# A nanobody against a fungal DUF4219 protein

The starting design is a nanobody that sits across a helical turn and the adjoining loop of its target, a DUF4219 domain-containing protein from Ophiocordyceps polyrhachis-furcata BCC 54312.

Target, possibly one domain of the protein: MGRDFEVSREKYSFAKLSGSGNYTHWALRMDSLLIREKLQGALGSIAHNKSEDALALIRLQLEDGPLTQIMHLRSAKEAWDKLKDLYNPGYAL

Starting nanobody: QVQLQESGGGLVQAGGSLRLSCAASGNLGKNNVMGWYRQAPGKEREFVASIRTDGRAYYADSVKGRFTISRDNAKNTVYLQMNSLKPEDTAVYYCAVEDPDDDDPSRTLQYWGQGTQVTVSS

This is the structural model for those sequences.
Amino acid sequence: MGRDFEVSREKYSFAKLSGSGNYTHWALRMDSLLIREKLQGALGSIAHNKSEDALALIRLQLEDGPLTQIMHLRSAKEAWDKLKDLYNPGYAL
Amino acid sequence: QVQLQESGGGLVQAGGSLRLSCAASGNLGKNNVMGWYRQAPGKEREFVASIRTDGRAYYADSVKGRFTISRDNAKNTVYLQMNSLKPEDTAVYYCAVEDPDDDDPSRTLQYWGQGTQVTVSS
Repeated sequence: MGRDFEVSREKYSFAKLSGSGNYTHWALRMDSLLIREKLQGALGSIAHNKSEDALALIRLQLEDGPLTQIMHLRSAKEAWDKLKDLYNPGYAL
Repeated sequence: QVQLQESGGGLVQAGGSLRLSCAASGNLGKNNVMGWYRQAPGKEREFVASIRTDGRAYYADSVKGRFTISRDNAKNTVYLQMNSLKPEDTAVYYCAVEDPDDDDPSRTLQYWGQGTQVTVSS
């Protein structure tokens, strides 16, 4: 493990999504990070031009469990919506 | 099958305004997203704006503050109010609907309109 992992973590300094217990605060912070990076629009469409960039950033903020659940998805919007479906305590289908 | 019908395009001078409309017919799920993309000649189609059924809206940075998206859920119709138009907004504007797949809600079905021309002259 090199120092590169530590530097990347400090740049995006909030807890990674681990499950339903931290989803609500994680989602607020993740949404704010996407706004700061001008990627938040990618959550509005699967065909957004910056979807890959947004998806990459979302993946970096996930613990292995949540990451495994969305690793097959190819858009930021689909990943974001799946994480809400799986981990938002107040969300029901 | 969802069918989309756009209207409201045209020619306008820089600084002017236009309002686009798109009506969707057919069955949409309760968590659909309606929106607009645009494609200028020789360019890739790009995201402009979208709005979820709960009213959460998303915008491309290039249109924030100038364009406003809205929807009427009872009519399954999305609107794009375009203010302070610039020549670089000239494009074919496509209505799109994204509807979660019934069999796998993490997957999305996407439907496109025929497009409406917006031309902004200097």

Numbering runs sequentially along each chain and follows no antibody scheme. Every structure and binding outcome here is a computed prediction, not a measurement.

The nanobody's CDR2 meets the target's turn from Gln40 to Gly44, while its framework and CDR3 hold the loop from Ser45 to Asn49. Binder residues Arg52 and Glu98 also reach Asp81 and Lys77 on another target helix. Each new design is built on and compared with the template, the best design so far.

## The Gly44 turn and its flanks

Replacing the binder's Val33 with Thr and Tyr58 with Leu is predicted to be severely damaging. Val33 rests against the target's Lys77, and Tyr58 covers Gln40, Gly41, Leu43 and Gly44. The variant has no reliable docked position, so the cause is uncertain, though leucine may be a poor substitute for a flat ring over glycines.

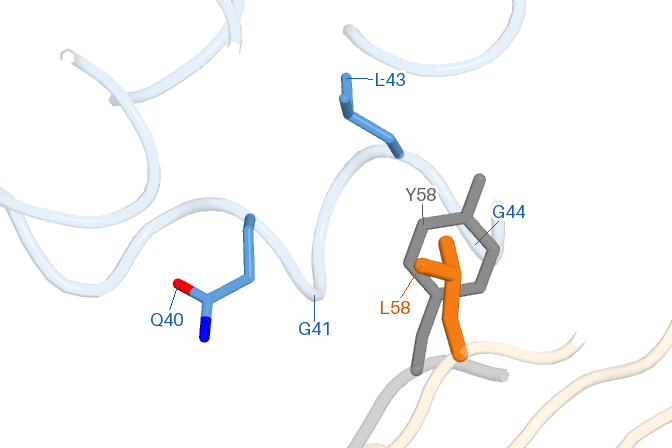
Tyr58 to Leu beside target Gln40, Gly41, Leu43 and Gly44, with the old side chain gray, the new one orange and the target's residues blue. Dashes in these pictures mark polar contacts in a single prediction; some don't hold up in repeat predictions, and the text doesn't count them.

Arg56 to Leu with Tyr58 to Phe, both in CDR2, is predicted to be tolerated, with no real gain. Leu56 gives up a salt bridge to the target's Asp31, while Phe58 still covers most of the turn. Neither that bridge nor the tyrosine hydroxyl seems essential. The template stays.

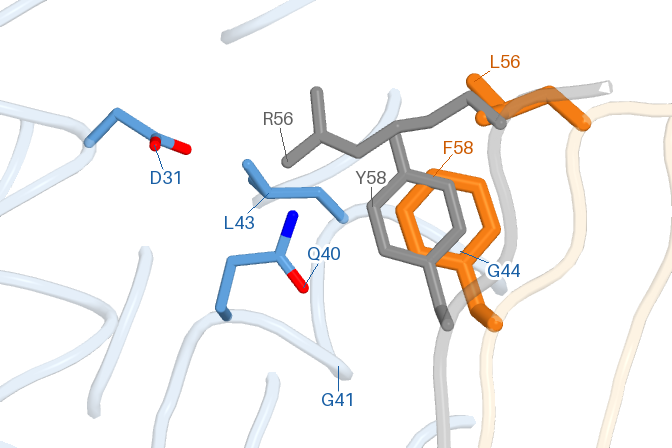
Tyr58 to Phe and Arg56 to Leu, with target Asp31, Gln40, Leu43 and Gly44.

Asn31 to Arg in CDR1 and Gln110 to Leu in CDR3 are together predicted to be advantageous. Asn31 only grazes the target's Tyr91, whereas arginine forms a salt bridge with Asp85. Leu110 keeps glutamine's contact with the target's Ile46 and offers it a more hydrophobic partner. Either could help, and both enter the template.

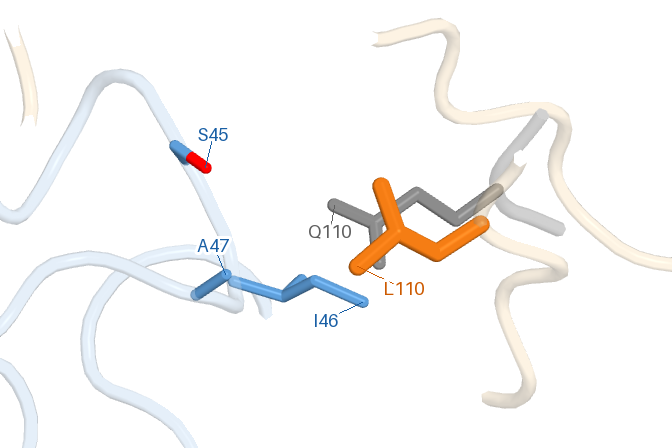
Gln110 to Leu next to target Ser45, Ile46 and Ala47.

Changing Arg56 to Trp and Tyr58 to Val is predicted to be damaging. Arg56 has no lasting contact in this template, and tryptophan gains one with the target's Gly44. But the smaller Val58 leaves Gln40 and Leu43 uncovered, and the binder's Arg31 loses its salt bridge, suggesting a shifted fit. Neither replacement is kept.

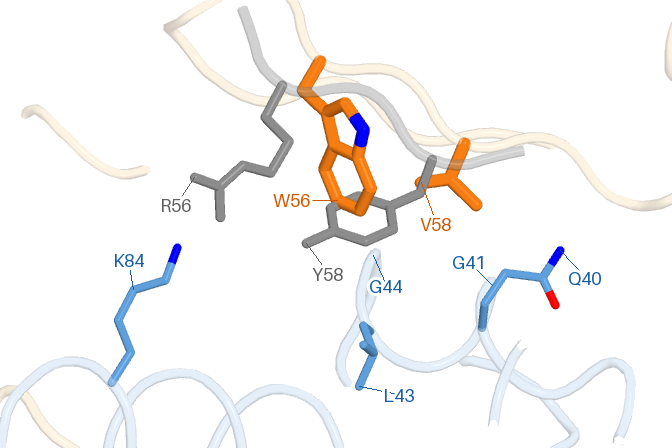
Tyr58 to Val and Arg56 to Trp near target Gln40, Gly41, Leu43 and Gly44.

For Val33 to Ser with Tyr58 to Phe, the predicted effect is advantageous. Serine, like valine here, only brushes the target's Gly44 and Lys77, and Phe58 keeps a ring on the turn. Elsewhere, the binder's Thr108 gains packing and a backbone hydrogen bond with Glu78, so a subtle repositioning may explain the benefit. This becomes the template.

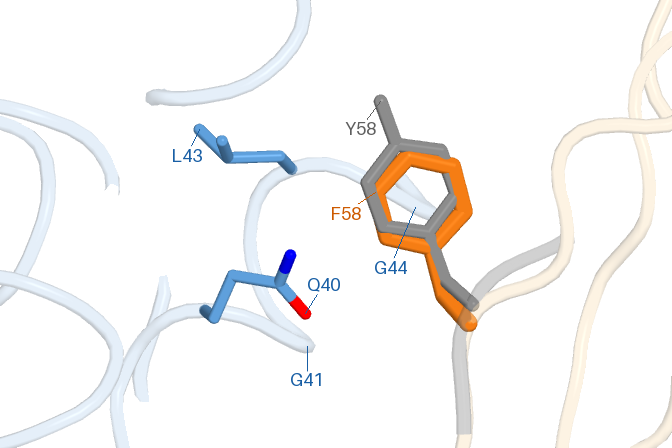
Tyr58 to Phe against target Gln40, Gly41, Leu43 and Gly44.

## The Ser45 loop and the CDR3 side

Ser50 to Phe plus Glu98 to Trp is predicted to be heavily damaging. In the template, Ser50 hydrogen-bonds to the backbone of the target's Gly44. Glu98 bonds to Ser45 and the Ile46 backbone and pairs with Lys77. Bulky aromatics probably cannot reproduce this polar network, and no convincing complex emerges.

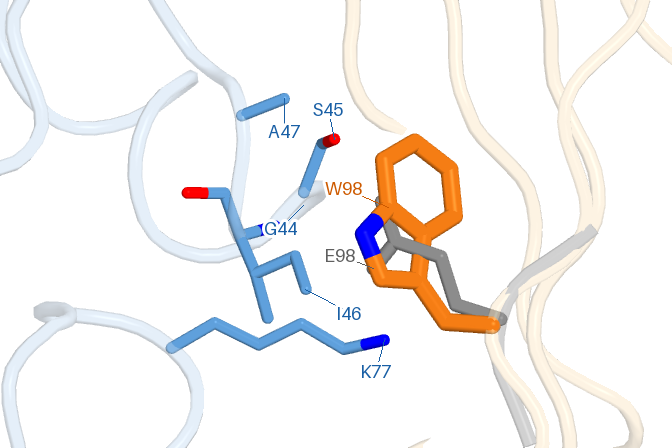
Glu98 to Trp, overlaid on the template's pose, with target Ser45, Ile46 and Lys77.

Returning Phe58 to Tyr while changing Arg107 to Tyr is predicted to be tolerated, leaving things about level. Either ring covers the turn. Position 107 goes from skimming the target's His72, Leu73 and Glu78 to having no lasting partner. The binder's Asp104 and Pro105 pick up Lys82, perhaps offsetting Thr108's loss of Glu78. The template is unchanged.

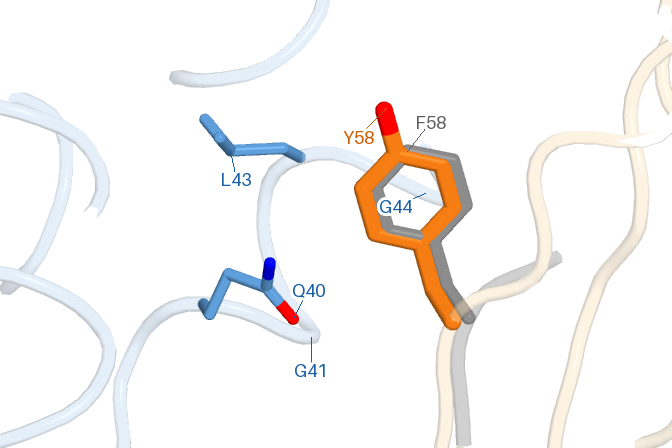
Phe58 to Tyr over target Gln40, Gly41, Leu43 and Gly44.

The pairing of Arg56 to Leu with Leu109 to Lys is predicted to be advantageous, and both join the template. The contacts offer little explanation: Leu56 drops the salt bridge to the target's Asp31, and position 109 has no stable partner before or after. In the binder's framework, Phe47 gains packing on Gly44 and Trp112 on Ala47, while backbone bonds to Asn49 disappear.

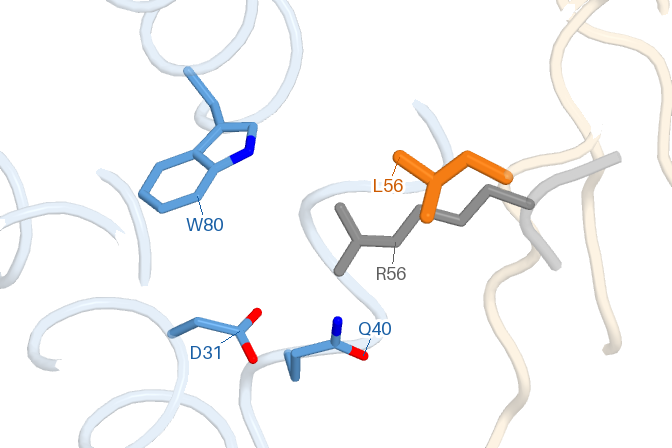
Arg56 to Leu near target Asp31, Gln40 and Trp80.

## CDR2 and the Asp81 helix

Arg31 to His together with Phe58 to Arg is predicted to be strongly damaging. His31 trades the salt bridge with the target's Asp85 for contact with Leu93. Arg58 reaches the target's Asp31 but leaves Gln40, and the binder's Arg52 loses its bond to the Leu43 backbone. The new charge pair apparently cannot cover these losses.

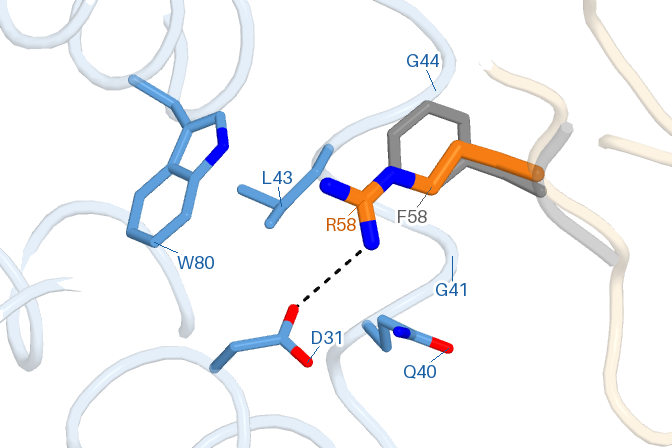
Phe58 to Arg with target Asp31, Gln40, Leu43 and Gly44.

A large, damaging effect is predicted for Arg52 to His with Phe58 to Val. Arg52 ties two parts of the target together, bonding to the Leu43 backbone and pairing with Asp81, despite the like charge of nearby Lys77. The shorter, mostly neutral histidine holds neither. Val58 stays on the turn but loses Leu43.

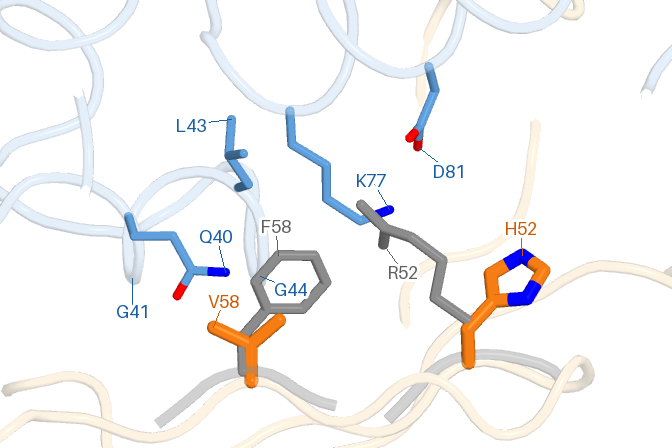
Phe58 to Val and Arg52 to His, with target Leu43, Gly44, Lys77 and Asp81.

Replacing Phe58 with Ser and Tyr59 with Phe is predicted to be very damaging. Position 59 only skims the target's Gly41 with either ring, while Ser58 keeps just a faint touch on Gly44. Since the change at 59 is conservative, lost packing at 58 is the likelier cause.

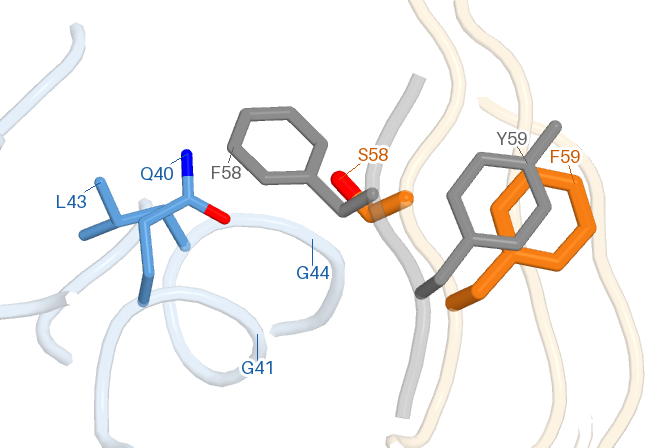
Phe58 to Ser and Tyr59 to Phe beside target Gln40, Gly41, Leu43 and Gly44.

Arg52 to Val with Ser106 to Thr is predicted to be damaging. Valine has neither the reach nor the charge to link the target's Leu43 and Asp81, and Thr106 loses serine's hydrogen bond to Lys82. The binder also lets go of Asp85 and Glu78, which suggests a looser hold along that helix. The template stands.

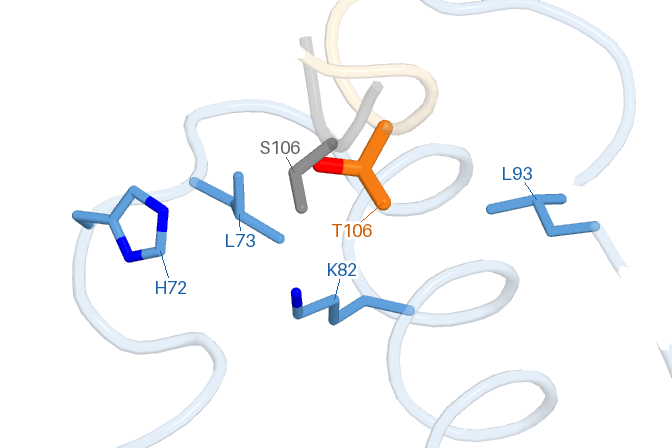
Ser106 to Thr near target His72, Leu73 and Lys82.

## Charged and polar contacts around the site

With Asp54 to Ser and Glu98 to Ile, the prediction is severely damaging, and the nanobody finds no dependable placement. Asp54 has no regular target partner. Suspicion therefore falls on Ile98, whose hydrocarbon side chain cannot accept hydrogen bonds from the target's loop or balance Lys77.

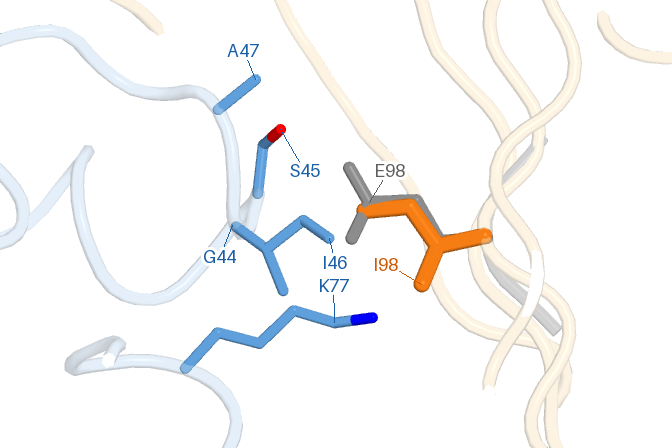
Glu98 to Ile, overlaid on the template's pose, with target Ser45, Ile46 and Lys77.

Arg31 to Tyr combined with Phe58 to Met is predicted to be highly damaging. Like histidine, Tyr31 settles on the target's Leu93 and forfeits the Asp85 salt bridge. Met58 keeps Leu43 and Gly44 but misses Gln40, and the binder's Arg52 again loses its bond to Leu43. A flexible hydrophobic chain may not brace the turn as a ring does.

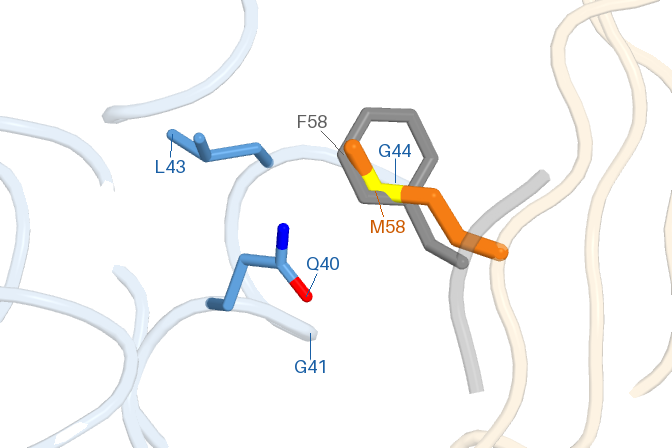
Phe58 to Met against target Gln40, Gly41, Leu43 and Gly44.

In CDR3, Ser106 to Asp with Leu110 to Tyr is predicted to be markedly damaging. Asp106 turns the hydrogen bond with the target's Lys82 into a salt bridge and adds contacts with His72 and Leu73, while Tyr110 still lies on Ile46. The binder's Thr108 loses Glu78, but it also does so in the tolerated Tyr107 design, so the contacts leave this result largely unexplained.

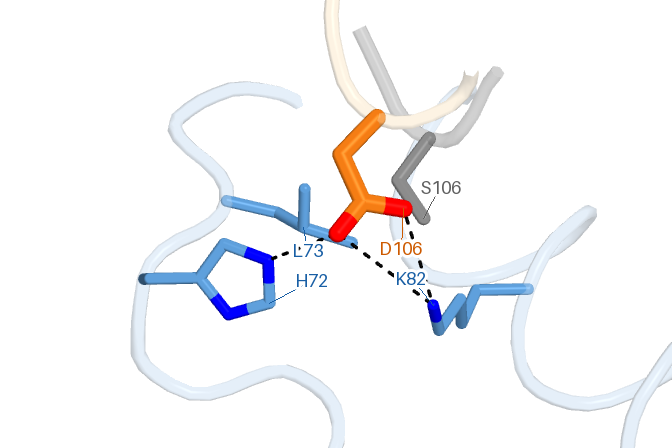
Ser106 to Asp beside target His72, Leu73 and Lys82.

Changing Ser33 to Met and Glu98 to Asn is predicted to be deeply damaging, with no credible bound arrangement. Asparagine is polar, but shorter than glutamate and without a charge for the target's Lys77. Methionine could also crowd the space by Gly44 and Lys77, which serine only brushes.

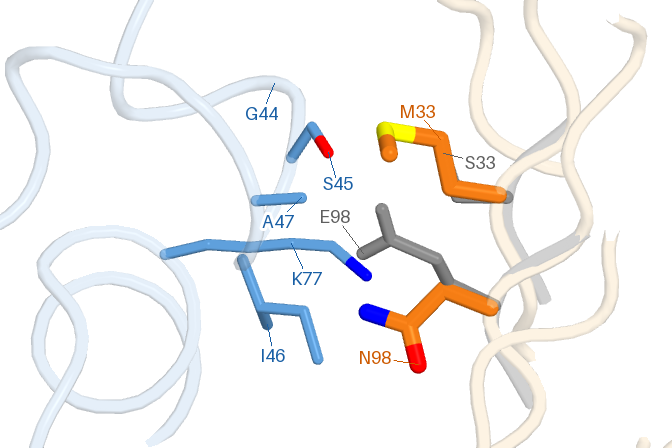
Glu98 to Asn and Ser33 to Met, overlaid on the template's pose, with target Gly44, Ser45, Ile46 and Lys77.

## What this target wants

The best design carries Arg31, Ser33, Leu56, Phe58, Lys109 and Leu110. It is predicted to be far better than the start, with a confidently modelled interface.

Final nanobody: QVQLQESGGGLVQAGGSLRLSCAASGNLGKRNSMGWYRQAPGKEREFVASIRTDGLAFYADSVKGRFTISRDNAKNTVYLQMNSLKPEDTAVYYCAVEDPDDDDPSRTKLYWGQGTQVTVSS

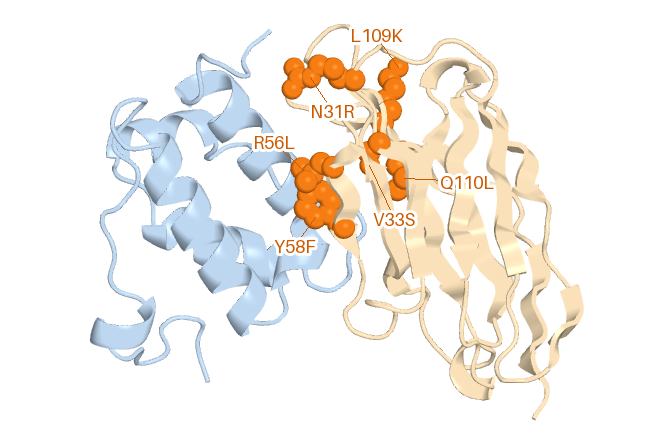
The final complex, with the target pale blue, the binder pale orange and side chains that differ from the start as orange spheres.

Because replacements come in pairs, the role of each is an inference. The predictions favor Phe or Tyr at binder position 58, lying over the target's Gly44 turn, and Glu98 linking Ser45, the Ile46 backbone and Lys77. They favor long, positive side chains toward the target's aspartates: Arg52 for Asp81 and the Leu43 backbone, and Arg31 for Asp85.

Around these, the favored binder has small serines at 33, 50 and 106, Thr108 against the target's Glu78, and Leu110 on Ile46. Its framework residues Tyr37, Phe47 and Trp112, never varied here, cradle the target's loop.

The predictions argue against losing the ring at 58, the carboxylate at 98 or either arginine, and against bulk at 33 or 50. Nor do they reward salt bridges indiscriminately: designs that add one from position 58 or 106 fare much worse, while the best design does without the one from 56.